Interviewer: The target is a GNAT family acetyltransferase from Cytophagales, possibly a single domain of it: MKQLVYTTLHGPQEIKQLLALQQRNLPVNISTSEAHEQGFVTVEHDFELMQAMNSTEAHIIAKDGDTVVGYCLVMLESFQDRIPVLQPMFDLFGNLSYRQKPLSDYCFFVMGQVCIDKAYRGQGVFDGMYAQLGQVYGSKYDFVVTEVATRNQRSIKAHARVGFQLLHQYTDPRGEAWDIILWDF

The starting design is a 70-residue minibinder: GRKTVMLKLRDSRNGRTFFLQTDYDPDSPAEREAFLELLRRIRSRESSGPEDFTEAELVRYARELEERVQ

The predicted pose of the binder on its target:
Amino acid sequence: MKQLVYTTLHGPQEIKQLLALQQRNLPVNISTSEAHEQGFVTVEHDFELMQAMNSTEAHIIAKDGDTVVGYCLVMLESFQDRIPVLQPMFDLFGNLSYRQKPLSDYCFFVMGQVCIDKAYRGQGVFDGMYAQLGQVYGSKYDFVVTEVATRNQRSIKAHARVGFQLLHQYTDPRGEAWDIILWDF
Amino acid sequence: GRKTVMLKLRDSRNGRTFFLQTDYDPDSPAEREAFLELLRRIRSRESSGPEDFTEAELVRYARELEERVQ
């Protein structure tokens, strides 16, 4: 008998585990790969940012006992200045409409990053974390938005299964195509 | 074969929803009885005071059941 919990992030030990998981499984995180000697300052800054975001709206985590094995980051638009790499997506929001209304007419948040420990893939963790996200935030927000590289068909299909729909496609300055997707609660 | 069950639960102290996912073999008498024991504990605690059904307490209890069958 095996048990997993889907819940909100509670405290600094879970933040530390989340950041360690990110480092192990998302090597493209610029603060992780390039700032190893500055990692103390970058890790403090990354920890402080994660704590500040979590204090505003809690992140979603999956746990095996006391161990964080997956997460979905919850990010309000008020944090866009703290994560410059996401600015192209945030800049687009001012020009987007959903159901014939500007996005600014809605109350929504961004799912900033989803990650699952390699050992826990294929066990329903992705769907479980989004079920928790919907339960915690579905009565407070109209929808959640995220972006996925258009070439990442596995992620696109997984998000479609949850209920995400295509809102907009764009190509970033480096030539990468992105799907902006929306899950209406 | 094995079953995966998702239980939607409410922390009795702060009222926040959490999910407990249980993966068990219904053809294993030990695992089936542990899962039934978990359900009995959840049902009895829903009729108790707020401190008897927190996320932390239920997770600890569920882990004890997991260890007993493994």
């Amino acid at each position: 008998m095996k048990q997993l919990v889907y819940t909100t992030l509670h405290g600094p030990q879970e933040i530390k585990q989340l950041l360690a998981l990110q480092q192990r499984n998302l090597p493209v995180n610029i603060s992780t790969s390039e700032a190893h000697e500055q990692g103390f300052v970058t890790v403090e800054h990354d920890f402080e940012l994660m704590q500040a975001m979590n204090s505003t709206e809690a992140h979603i985590i999956a746990k095996d006992g006391d161990t964080v094995v997956g997460y979905c980051l919850v990010m309000l638009e008020s944090f866009q200045d703290r994560i410059p790499v996401l600015q192209p997506m945030f800049d687009l929001f001012g020009n987007l409409s959903y159901r014939q209304k500007p996005l600014s007419d809605y109350c929504f948040f961004v799912m900033g990053q989803v990650c699952i420990d390699k050992a826990y893939r294929g066990q329903g963790v992705f769907d479980g974390m989004y079920a928790q996200l919907g339960q915690v935030y579905g009565s407070k927000y109209d929808f959640v938005v995220t972006e996925v590289a258009t070439r990442n068909q596995r992620s696109i299909k997984a998000h479609a299964r949850v209920g995400f729909q295509l809102l907009h496609q764009y190509t970033d300055p480096r030539g990468e195509a992105w799907d902006i997707i929306l899950w209406d609660f | 074969g094995r079953k995966t069950v998702m239980l939607k639960l409410r922390d009795s102290r702060n009222g926040r929803t959490f999910f407990l996912q249980t993966d068990y073999d219904p053809d294993s008498p030990a695992e089936r009885e542990a899962f039934l024991e978990l359900l009995r504990r959840i049902r009895s605690r829903e009729s108790s005071g707020p401190e008897d059904f927190t996320e932390a307490e239920l997770v600890r209890y569920a882990r004890e059941l997991e260890e007993r069958v493994q």

How does it sit?

Designer: All structures and binding outcomes here are model predictions, not measurements. The binder's second strand pairs with the target's first: binder Phe19, Gln21 and Asp23 form backbone hydrogen bonds with target Tyr6, Leu4 and Lys2. Binder Phe19 also lies against the target helix bearing Ala131, Gln132 and Gln135, while the binder's helices reach target Met1, Val5 and Thr7. This design is our reference until another improves on it.

Interviewer: The first round puts serine in place of binder Met6 and glutamine in place of Thr22. What happens?

Designer: Predicted affinity falls sharply, and the binder has no reliable placement. Met6 rests on target Tyr6 in the reference, and Thr22 on target Met1 and Gln3. Serine may be too short, or glutamine may support the strand less well than branched threonine.

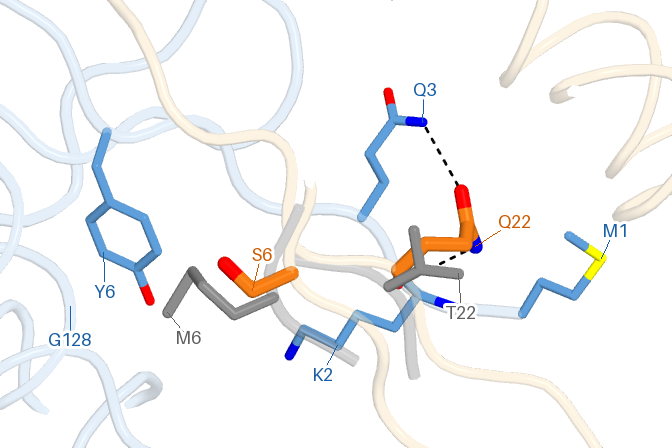
Glutamine in place of Thr22 and serine in place of Met6 near target Met1, Gln3 and Tyr6, with old side chains gray, new ones orange and target residues blue. Dashes in these pictures mark polar contacts in a single prediction; the text counts only contacts that most of the models share.

Interviewer: What about aspartate in place of Glu55 and isoleucine in place of Val59, in the binder's second helix?

Designer: Predicted affinity is much lower. Glu55's hydrogen bond to target Thr7 goes, as does Val59's contact with target Val5. Aspartate has the same charge but less reach, though a wider shift in contacts suggests the binder also settles differently.

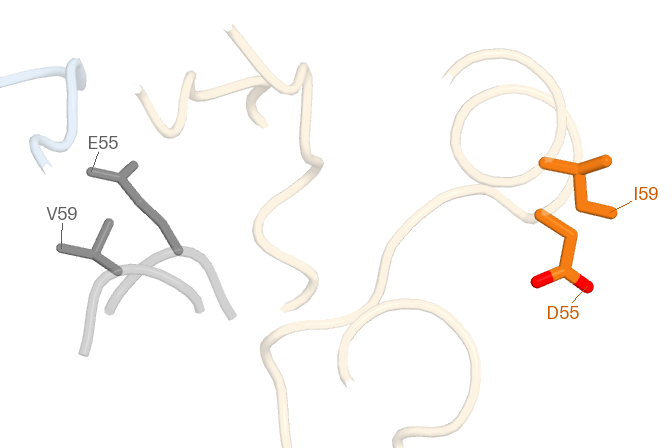
Aspartate in place of Glu55 and isoleucine in place of Val59, with the old binder laid onto the new pose and no target residue near enough to draw.

Interviewer: And methionine in place of both Gln21 and Leu38?

Designer: That brings a large fall in predicted affinity, with no dependable pose. Binder Gln21 lies against target Leu4 and Tyr6 and hydrogen-bonds to Tyr6 and the backbone of Gln123, a polar role methionine cannot fill. Binder Leu38 only grazes target Gln3, so I suspect position 21 more.

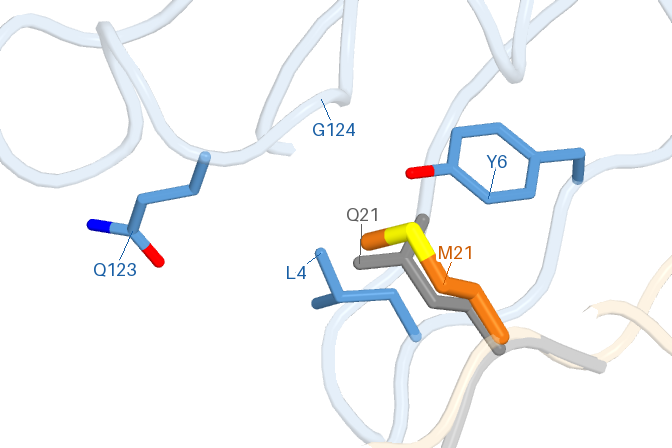
Methionine in place of Gln21, near target Leu4, Tyr6 and Gln123.

Interviewer: Next comes tyrosine in place of Arg2, with lysine in place of Leu65.

Designer: Predicted affinity falls a long way. Both original residues merely brush target Met1, and neither replacement keeps a stable contact. Binder Glu31 loses its bond to that methionine's backbone, and Glu55 and Val59 lose packing, so the effect may be indirect.

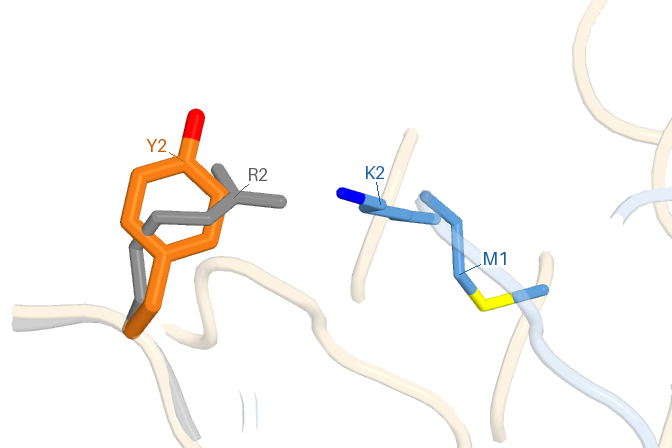
Tyrosine in place of Arg2, near target Met1 and Lys2.

Interviewer: How about proline in place of Gln21 and glutamate in place of Tyr24?

Designer: Predicted affinity is far lower, and the pose becomes uncertain. Proline lacks the backbone NH used in pairing with target Leu4. Glutamate also puts a charge where the binder's aromatic ring meets target Met1. Either could be costly.

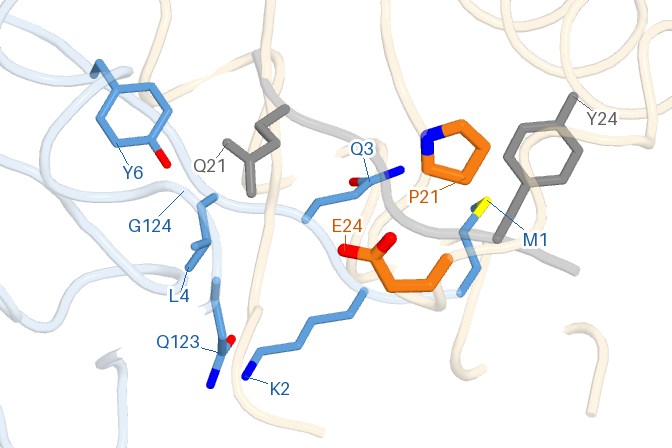
Proline in place of Gln21 and glutamate in place of Tyr24, laid onto the earlier pose near target Met1, Leu4 and Tyr6.

Interviewer: Suppose tyrosine goes in place of Thr22 and glutamate in place of Leu65.

Designer: Predicted affinity drops steeply. The tyrosine still touches target Met1 and Gln3, and binder Glu55 gains a salt bridge to target Lys63. But position 65 leaves Met1, binder Glu31 loses its bond there, and Val59 leaves target Val5. Both charged replacements for Leu65 have fared poorly, hinting that it should stay nonpolar.

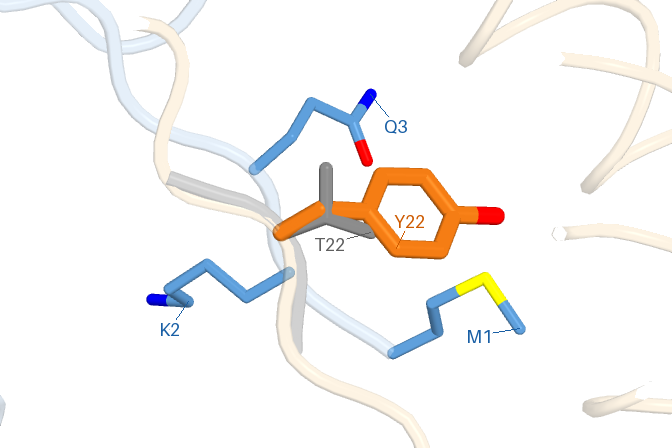
Tyrosine in place of Thr22, near target Met1, Lys2 and Gln3.

Interviewer: What follows from leucine in place of Phe18 and tryptophan in place of Thr22?

Designer: Much lower predicted affinity, without a trustworthy pose. Binder Phe18 only skims target Val5, Tyr6, Thr7 and Gln132. Tryptophan may crowd the space beside target Met1 and Gln3. Each replacement for Thr22 has been larger and lacked its beta branch, though each had a companion change.

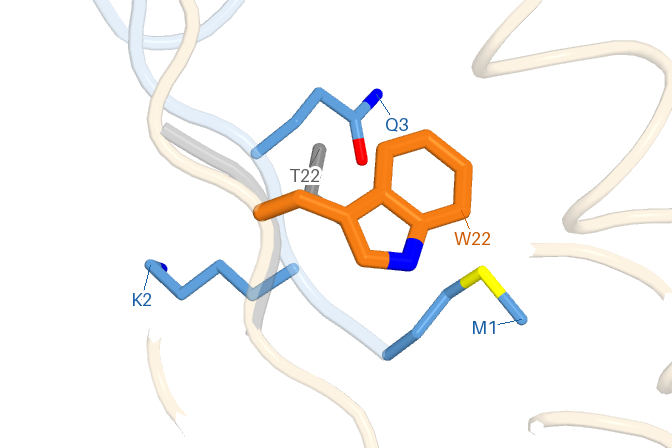
Tryptophan in place of Thr22, near target Met1, Lys2 and Gln3.

Interviewer: And leucine in place of Phe18 with aspartate in place of Phe19?

Designer: Predicted affinity falls heavily, and no clear placement emerges. Binder Phe19 fits between target Tyr6 and the helix at Ala131, Gln132 and Gln135. Aspartate would be costly to bury there and is a poor strand former. The leucine, common to both rounds, may contribute too.

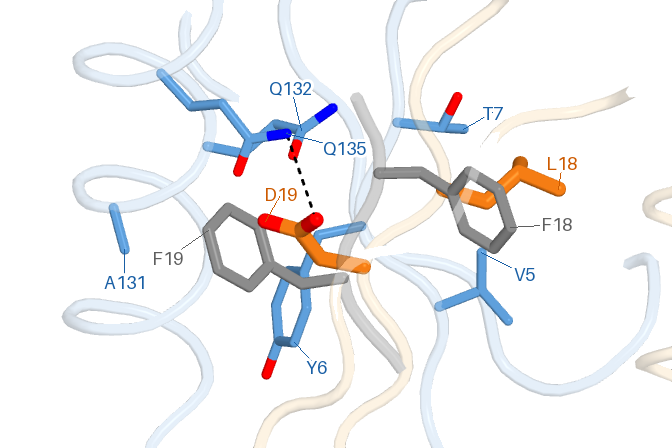
Aspartate in place of Phe19 and leucine in place of Phe18, near target Tyr6, Ala131, Gln132 and Gln135.

Interviewer: Now asparagine in place of Glu55 and lysine in place of Arg63.

Designer: Predicted affinity is considerably lower. Yet the asparagine keeps the hydrogen bond to target Thr7 and touches Val5, while the lysine forms a salt bridge with target Asp64. These contacts don't explain the fall.

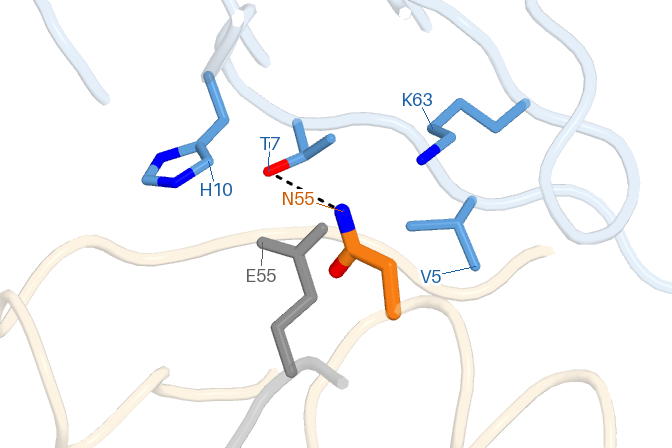
Asparagine in place of Glu55, near target Val5, Thr7 and Lys63.

Interviewer: What does arginine in place of Gln21 do, with phenylalanine in place of Tyr61?

Designer: Predicted affinity falls. Arginine preserves glutamine's contacts with target Leu4, Tyr6 and Gln123, and binder position 61 stays off the interface, so the cause is unclear. Unlike methionine and proline, arginine has a side chain that donates hydrogen bonds, which may help the pose survive.

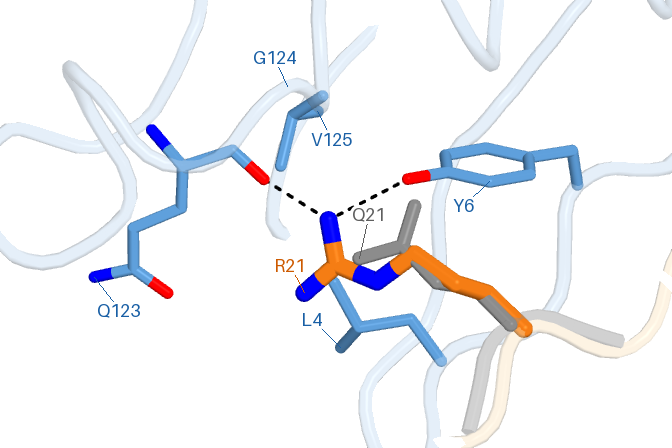
Arginine in place of Gln21, near target Leu4, Tyr6 and Gln123.

Interviewer: How does proline in place of Lys8 fare, with asparagine in place of Glu66?

Designer: Predicted affinity rises, and this becomes the reference. Binder Glu66 sat near target Asp64, a like charge. Neutral asparagine instead rests on target Met1 and hydrogen-bonds to its backbone and to Gln3. Binder Phe18, Leu20 and Phe35 gain packing on target Val5, Gln3 and Met1 respectively, although Val59 leaves Val5. Proline gives up Lys8's bond to target Gln135. Asparagine looks the likelier help, but the changes come together.

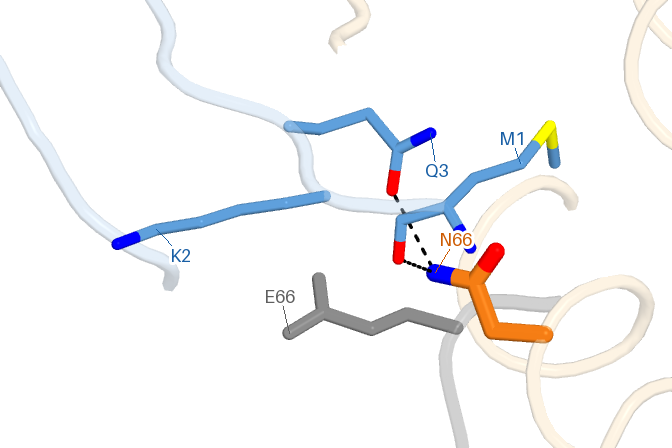
Asparagine in place of Glu66, near target Met1, Lys2 and Gln3.

Interviewer: From there, what about threonine in place of Met6 and tyrosine in place of Gln21?

Designer: Predicted affinity is far lower, with the placement unresolved. Binder Met6 reaches target Tyr6 and Gly128 in this reference, and threonine, like serine, may fall short. A rigid tyrosine may also be unable to reproduce glutamine's bonds to target Tyr6 and Gln123.

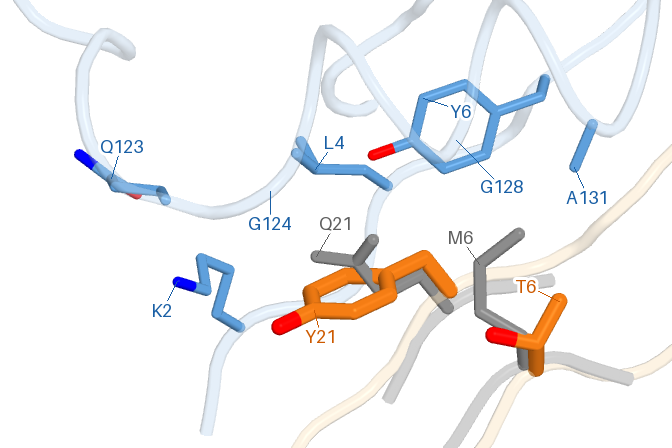
Tyrosine in place of Gln21 and threonine in place of Met6, near target Leu4, Tyr6, Gln123 and Gly128.

Interviewer: And isoleucine in place of Tyr24, with lysine in place of Glu31?

Designer: Predicted affinity plunges, and the pose is in doubt. Both original residues lie against target Met1. Isoleucine, like glutamate earlier, lacks the ring's broad face, while lysine reverses a charge near the target's positive amino terminus. Either might disturb this corner.

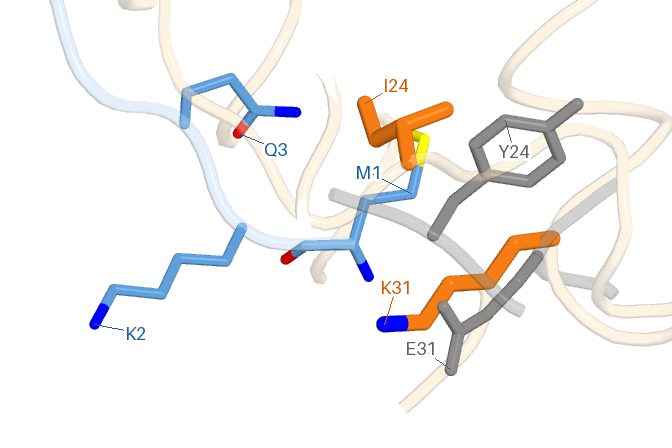
Lysine in place of Glu31 and isoleucine in place of Tyr24, laid onto the earlier pose near target Met1, Lys2 and Gln3.

Interviewer: Take tyrosine in place of Met6 and leucine in place of Phe35.

Designer: Predicted affinity is lower. The tyrosine keeps contact with target Tyr6 and Gly128 and adds a bond to Gly124's backbone. But leucine hardly reaches target Met1. Nearby, binder Thr22 leaves Met1, Asp23 loses its backbone pairing with target Lys2, and Asn66 loses its bond to target Gln3. That end seems to loosen.

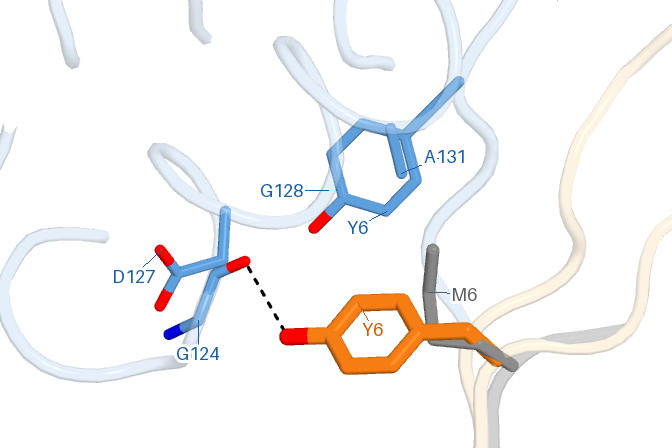
Tyrosine in place of Met6, near target Tyr6, Gly124 and Gly128.

Interviewer: What about valine in place of Thr17 and isoleucine in place of Phe19?

Designer: Predicted affinity is higher, and both changes enter the reference. Valine keeps the backbone bond to target Gln132 and adds packing on Gln135 and Val136. Isoleucine retains the pairing with target Tyr6 and packs against Tyr6, Ala131 and Gln132, though no longer Gln135. Binder Phe18 gains a backbone bond to target Gln135, while Met6 leaves target Tyr6. Both newcomers are nonpolar, beta-branched strand formers, which plausibly suits this face.

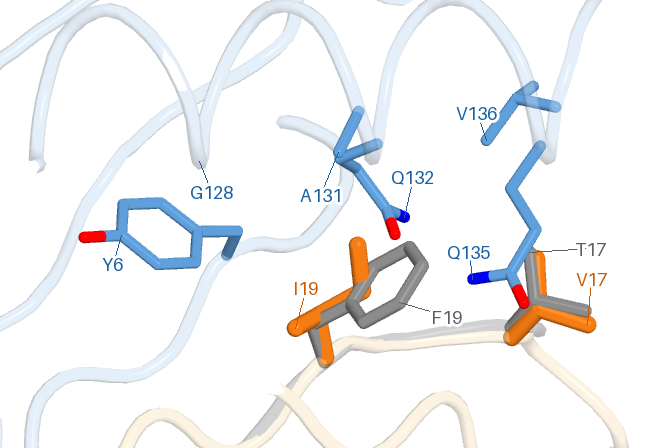
Isoleucine in place of Phe19 and valine in place of Thr17, near target Tyr6, Ala131, Gln132, Gln135 and Val136.

Interviewer: And valine in place of Leu9, with leucine in place of Phe35?

Designer: Predicted affinity falls. Valine loses a faint contact with target Gln135, and leucine again scarcely meets target Met1. Binder Thr22 again leaves Met1, and Asn66 loses its bond to target Gln3. The repetition suggests that Phe35's ring supports this corner.

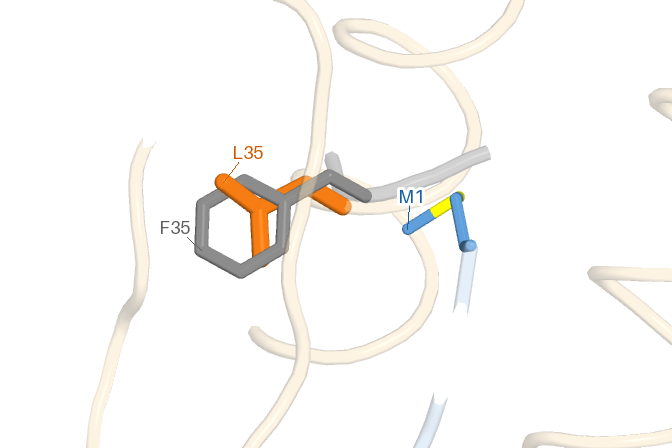
Leucine in place of Phe35, near target Met1.

Interviewer: Which design comes out best?

Designer: The one carrying Pro8, Val17, Ile19 and Asn66, with a confidently modelled interface and higher predicted affinity than the start: GRKTVMLPLRDSRNGRVFILQTDYDPDSPAEREAFLELLRRIRSRESSGPEDFTEAELVRYARELNERVQ

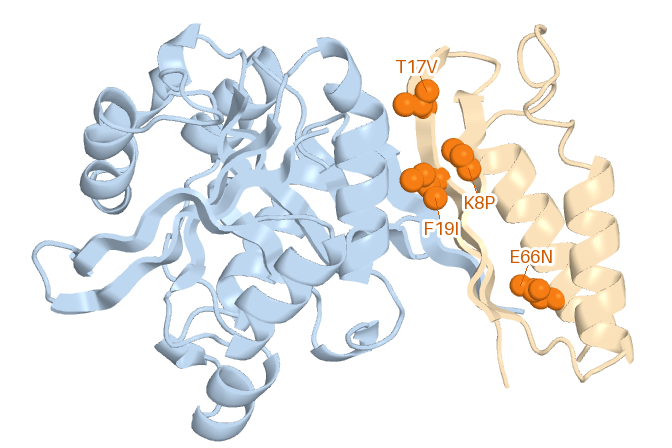
The whole final complex, with the target pale blue, the binder pale orange and side chains that differ from the start as orange spheres.

Interviewer: What does this target want from a binder?

Designer: The predictions favor a strand whose positions 19, 21 and 23 pair with target Tyr6, Leu4 and Lys2. They favor branched nonpolar side chains at binder 17 and 19 against the target helix, and glutamine at 21 to bond with target Tyr6 and Gln123. Target Met1 is best surrounded by binder Thr22, the rings of Tyr24 and Phe35, nonpolar Leu65 and neutral Asn66. Binder Met6, Phe18 and Glu55 are worth keeping.

They disfavor proline within the paired strand, charge at binder 19 or 65, bulk at 22, short polar residues at 6 and an acid near target Asp64. Since all changes came in pairs, each preference remains an inference.